Engineer: The target is an HTH gntR-type domain-containing protein, with this sequence: MSALDTALHGLRALIADGALRPGDRLPSEGELCERLGVSRGSLREAIRMLAALGVLDTRHGSGSYVSELRAADLIGSLSLTVGLLPMAGVLELTELRRVLEPHAAALAAARIDDETVEALDRVLDEIEATTDFEAQSRLDHEFHMAISGVAGNEALTSLIDVLRSRSRAYRISDPEDAAELKVHSDAGHRAILRGLAAADPVAASAAASAHVAYTEYWVRRYSGLED

The starting nanobody, numbered sequentially along its chain, is: QVQLQESGGGLVQAGGSLRLSCAASGRPFIIELMGWYRQAPGKERELVATIYSGGITYYADSVRGRFTIARDNAKNTVYLQMNSLNPEDTAVYYCNAFVQDLDTGRYGPYWGQGTQVTVSS

Analyst: All structures and binding effects here are computed, so experiments might show something different.

Engineer: The first variant is Tyr52Thr/Ser53Pro, in CDR2. Tyr52 rests against the target's Ala191, Ala207 and Ala210, while Ser53 only grazes its Ala206. What happens?

Analyst: Predicted binding is much weaker, and the starting design remains the baseline. No reliable pose emerges. Threonine may be too short to cover those alanines, and proline may distort the loop, but the effects can't be separated.

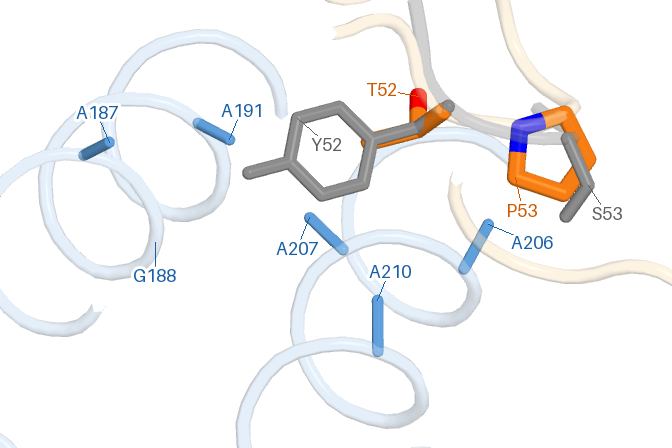
Tyr52Thr/Ser53Pro near the target's Ala191, Ala206, Ala207 and Ala210, with old side chains gray, new ones orange and target residues blue. Throughout, dashed lines are the polar contacts of just the one model drawn; the discussion ignores those that don't recur across predictions.

Engineer: What about Ser53Trp/Arg106Tyr? Ser53 has that light contact with the target's Ala206, and Arg106, in CDR3, lies against the target's Arg220 despite their shared positive charge.

Analyst: This variant is expected to be a weaker binder, so neither edit is kept. Its placement on the target is uncertain. Tryptophan might crowd the space beside Ala206, though either edit could be responsible.

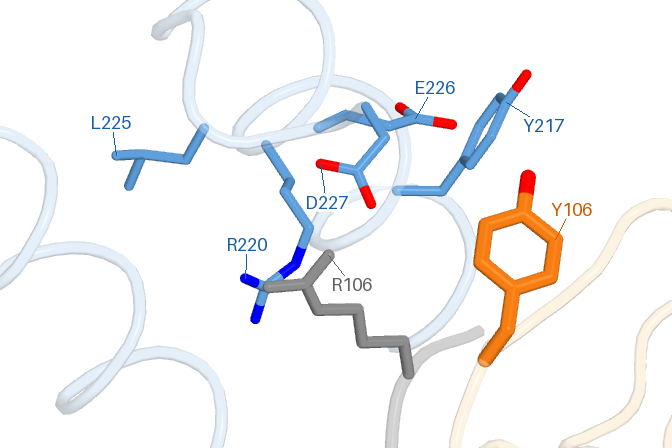
Arg106Tyr near the target's Tyr217, Arg220 and Glu226, with the variant overlaid on the earlier design's pose.

Engineer: Next is Ile56Ala/Tyr107Phe. In CDR2, Ile56 touches the target's Ala191, Arg194 and Ala203. In CDR3, Tyr107 hydrogen-bonds to the target's Arg98 and sits against both it and Ala213.

Analyst: Predicted binding is stronger, and this becomes the baseline. Ala56 keeps only the contact with Ala191. Phe107 gives up the hydrogen bond, but its ring still meets Arg98 and Ala213 and now reaches the target's Glu216. Ring packing seems to matter more there than the hydroxyl, although neither edit can take the credit alone.

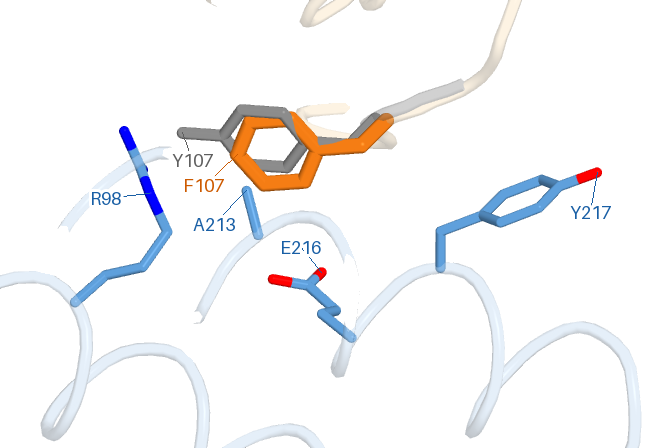
Tyr107Phe among the target's Arg98, Ala213, Glu216 and Tyr217.

Engineer: And Gly108Ala? That CDR3 glycine just brushes the target's Tyr217.

Analyst: Predicted binding is about the same, so the baseline stands. Alanine makes the same marginal contact, suggesting that the added methyl finds little to grip.

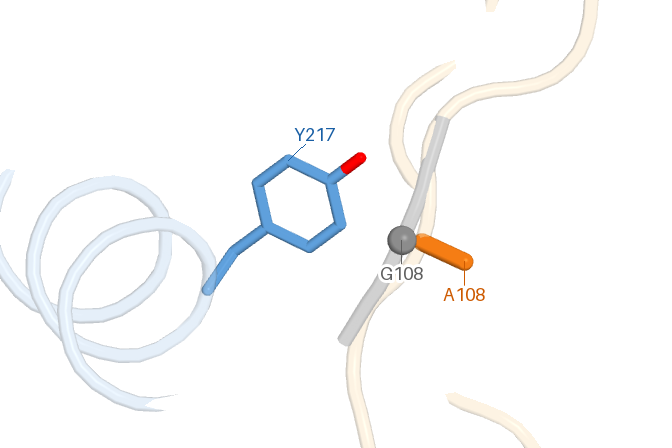
Gly108Ala beside the target's Tyr217.

Engineer: Consider Gly54Ile/Arg106Asp. Gly54, in CDR2, skims the target's Val202, Ala203 and Ala206, and Arg106 still sits against the target's Arg220.

Analyst: The pair is expected to make a much weaker binder and is dropped. There is no trustworthy pose to inspect. Aspartate might seem a natural partner for Arg220, but any benefit is hidden or absent. Glycine can adopt turn geometries that isoleucine can't, so loop strain or crowding is plausible, as is lost packing at 106.

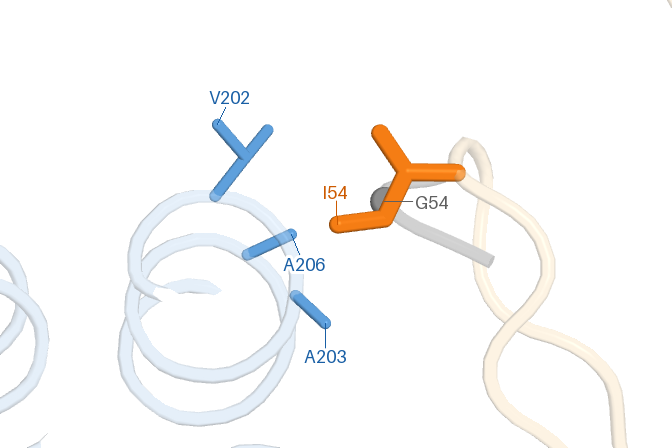
Gly54Ile near the target's Val202, Ala203 and Ala206.

Engineer: How does Tyr52Met do alone? The tyrosine covers the target's Ala191, Ala207 and Ala210.

Analyst: Binding is predicted to be much weaker, and Tyr52 stays. The variant has no well-defined pose. Methionine is long and hydrophobic but flexible, so I infer that this low patch of alanines suits a broad, rigid ring.

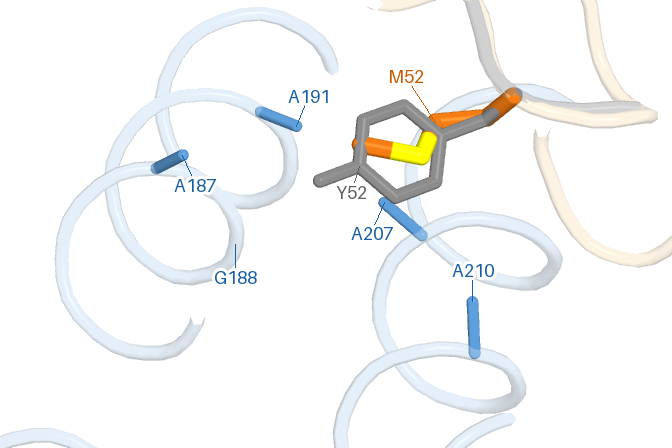
Tyr52Met near the target's Ala191, Ala207 and Ala210, with the variant overlaid on the earlier design's pose.

Engineer: Now Ser53Asp/Gly108Tyr. The old residues only graze the target, at Ala206 and Tyr217 respectively.

Analyst: Predicted binding hardly changes, and the baseline is retained. Both contacts stay faint, while the binder's Ala56 loses its contact with the target's Ala191. Positions 53 and 108 probably lie at the rim, where this charge and this ring are tolerated without finding a partner.

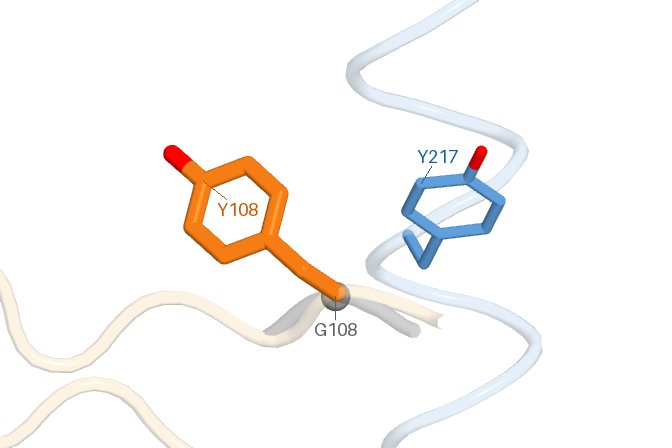
Gly108Tyr next to the target's Tyr217.

Engineer: What does Pro28Ser/Ile30Ser do? Both are in CDR1, and neither consistently touches the target.

Analyst: This variant is expected to be a stronger binder, and both edits enter the baseline. The serines make no lasting target contact either, and the binder's Ala56 slips away from the target's Ala191, so the contacts don't explain the gain. Small polar residues might let CDR1 settle differently, but that is speculation.

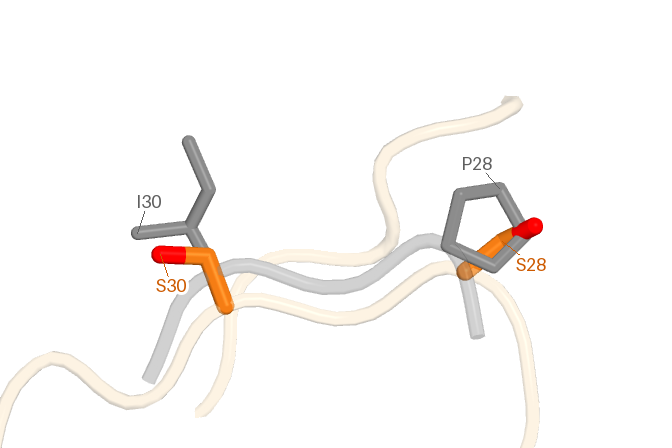
Pro28Ser/Ile30Ser, with no target residue close enough to be drawn.

Engineer: Then Asn96Thr, at the base of CDR3, where the asparagine lightly touches the target's His184.

Analyst: There is essentially no change in predicted binding, so Asn96 stays. Threonine has no consistent target contact, and the binder's Ala56 returns to the target's Ala191. The faint touch on His184 apparently contributes little.

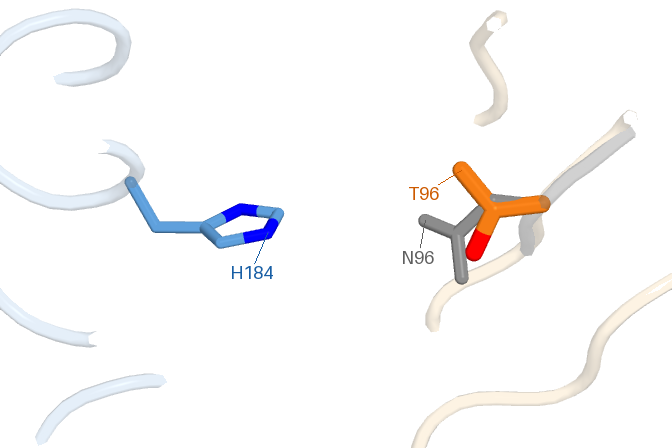
Asn96Thr near the target's His184.

Engineer: What about Phe98Pro/Arg106Glu? The binder's Phe98, in CDR3, nestles against the target's Ala213, Tyr214 and Tyr217, and Arg106 adjoins the target's Arg220.

Analyst: Predicted binding is far weaker, and neither edit carries forward. No dependable pose results. Proline removes a ring from an aromatic cluster and restricts the backbone, which could be enough to explain it. Both acidic replacements at 106 have come with another disruptive-looking edit, so their own effects are unknown.

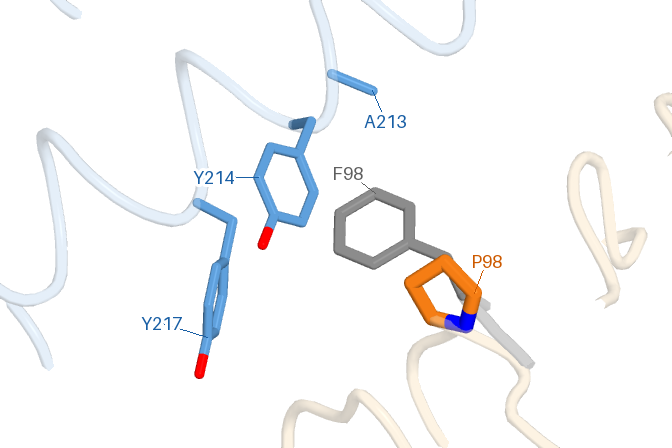
Phe98Pro near the target's Ala213, Tyr214 and Tyr217, with the variant overlaid on the earlier design's pose.

Engineer: Take Phe107Val. The phenylalanine lies against the target's Arg98, Ala213 and Glu216.

Analyst: It is expected to be a much weaker binder, so the baseline keeps Phe107. Valine still touches Ala213 and Glu216 but no longer packs against Arg98. The binder's Glu32 gains a salt bridge to that arginine and a hydrogen bond to the target's Ser209, yet these don't make up the difference. An aromatic face against the arginine, which both tyrosine and phenylalanine can offer, is probably what matters.

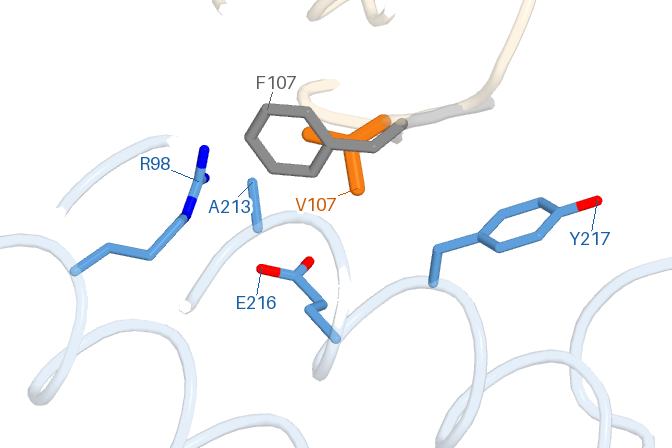
Phe107Val among the target's Arg98, Ala213, Glu216 and Tyr217.

Engineer: And Leu33Phe, in CDR1? The leucine scarcely reaches the target's Ala210.

Analyst: Predicted binding is stronger, making this the new baseline. Phe33 packs against the target's His184 and Tyr214. Elsewhere, the binder's Tyr52 gains a hydrogen bond to the backbone of the target's Gly188, and Ala56 again meets Ala191. The larger ring likely fills space that leucine left open and may help seat CDR2.

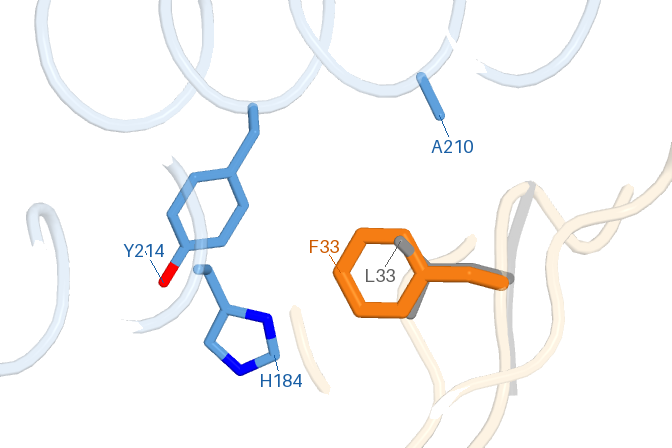
Leu33Phe near the target's His184, Ala210 and Tyr214.

Engineer: Next, Tyr52Asp. The tyrosine now has that hydrogen bond to the target's Gly188 and rests on its Ala191 and Ala210.

Analyst: Binding is predicted to be far weaker, and the edit is discarded. Aspartate loses the hydrogen bond and only grazes the target's Ala191 and Ala207. A new contact between the binder's Arg106 and the target's Asp227 doesn't compensate. A short, charged side chain is probably a poor cover for this nonpolar surface.

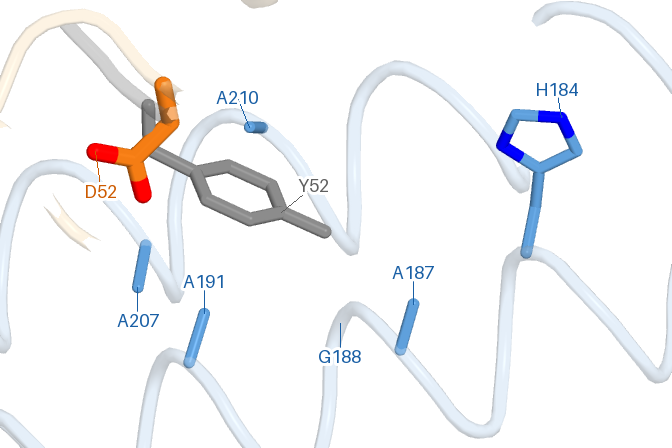
Tyr52Asp near the target's Gly188, Ala191, Ala207 and Ala210.

Engineer: How about Arg106Trp/Gly108Ser? Arg106 remains against the target's like-charged Arg220, and Gly108 brushes its Tyr217.

Analyst: Predicted binding stays about level, so the baseline is unchanged. Trp106 lies against Arg220 and the target's loop residue Glu226, while Ser108 barely meets Tyr217. Removing the like-charge pairing brings no evident gain here, perhaps because water screens the repulsion at this edge of the site.

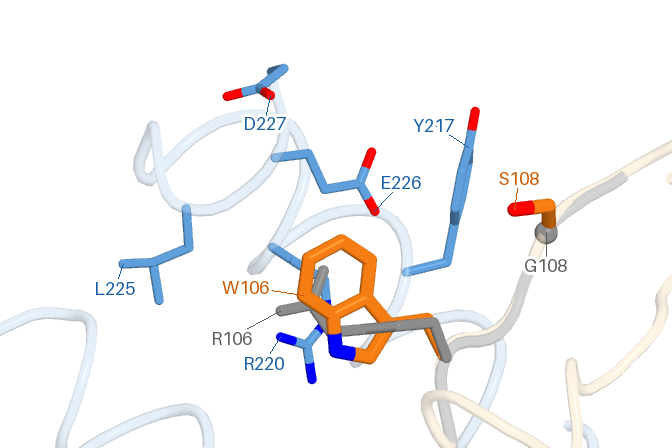
Arg106Trp/Gly108Ser near the target's Tyr217, Arg220 and Glu226.

Engineer: What happens with Tyr52Val? Again, the tyrosine spans the target's Ala191 and Ala210 and hydrogen-bonds to its Gly188 backbone.

Analyst: The variant is expected to be a weaker binder, and Tyr52 is kept. Valine touches the target's Ala206 and Ala207 instead, losing the original contacts. As with methionine, being hydrophobic seems insufficient without tyrosine's shape and reach.

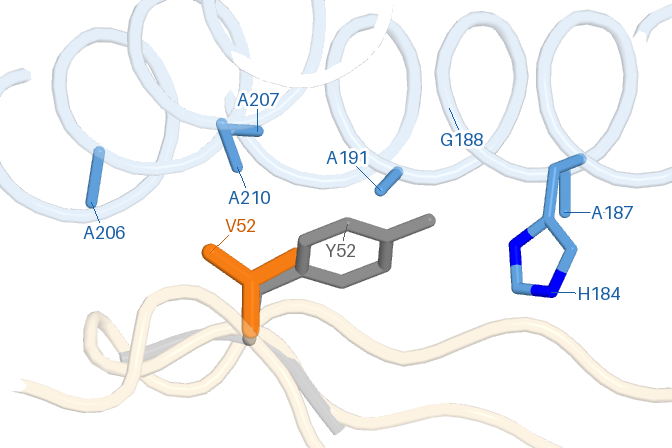
Tyr52Val near the target's Gly188, Ala191, Ala206, Ala207 and Ala210.

Engineer: And Asp103Glu/Gly108Ala, both in CDR3? Asp103 has no persistent target contact, and Gly108 skims the target's Tyr217.

Analyst: Predicted binding is essentially unchanged, and neither edit is adopted. Glu103 also stays clear of the target, and Ala108 only grazes Tyr217. Neither position appears to contribute much to the interface.

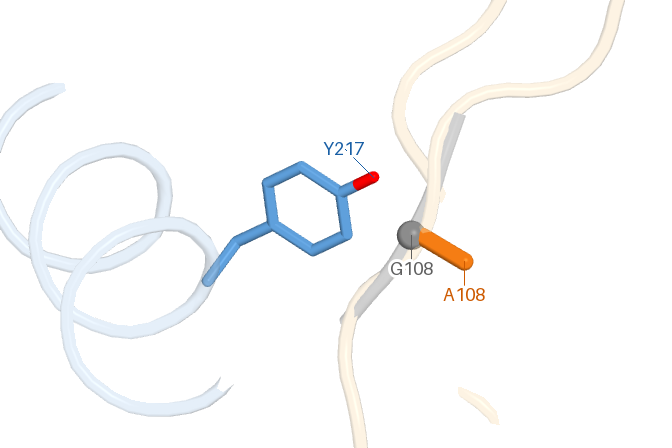
Gly108Ala alongside the target's Tyr217.

Engineer: Which design comes out best overall?

Analyst: The one carrying Pro28Ser/Ile30Ser/Leu33Phe/Ile56Ala/Tyr107Phe. It is expected to be a much stronger binder than the starting design, and its interface is modelled with confidence. Its sequence is: QVQLQESGGGLVQAGGSLRLSCAASGRSFSIEFMGWYRQAPGKERELVATIYSGGATYYADSVRGRFTIARDNAKNTVYLQMNSLNPEDTAVYYCNAFVQDLDTGRFGPYWGQGTQVTVSS

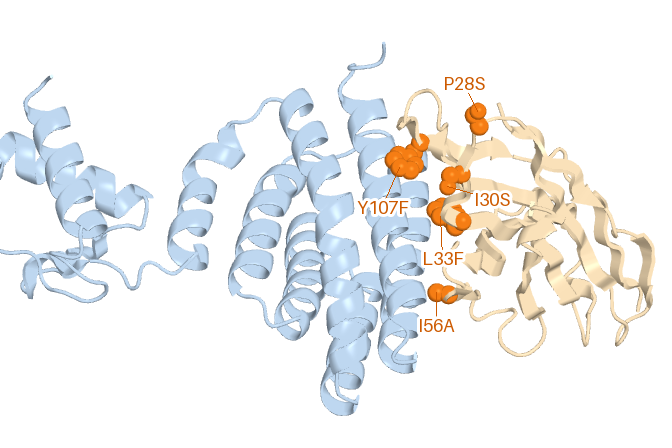
The whole final complex, with the target pale blue, the binder pale orange and side chains that differ from the start shown as orange spheres.

Engineer: What does this target want from a binder?

Analyst: The predictions favor aromatic rings laid across its alanine-rich helical surface. On the binder, that means tyrosine at 52 to cover the target's Ala191 and Ala210 and reach the Gly188 backbone, phenylalanine at 33 against its His184 and Tyr214, and a ring at 107 against its Arg98. The binder's Phe98 also looks important against Ala213, Tyr214 and Tyr217, though it was never changed alone.

Several unedited binder residues support these contacts. Tyr37 hydrogen-bonds to the target's His184, Arg45 forms a salt bridge with its Glu180, Leu47 meets its Val183, Tyr58 lies on its Ala187 and Arg190, and Pro109 rests on its Tyr217. Alanine at binder position 56 and serines at 28 and 30 are favored only as parts of paired edits, while the replacements tried at 96, 103 and 108 make little predicted difference.

The predictions argue most clearly against nonaromatic replacements at binder positions 52 and 107. With less certainty, they also discourage proline at 53 or 98 and bulky side chains at 53 or 54, and they give no sign that removing the positive charge at 106 helps.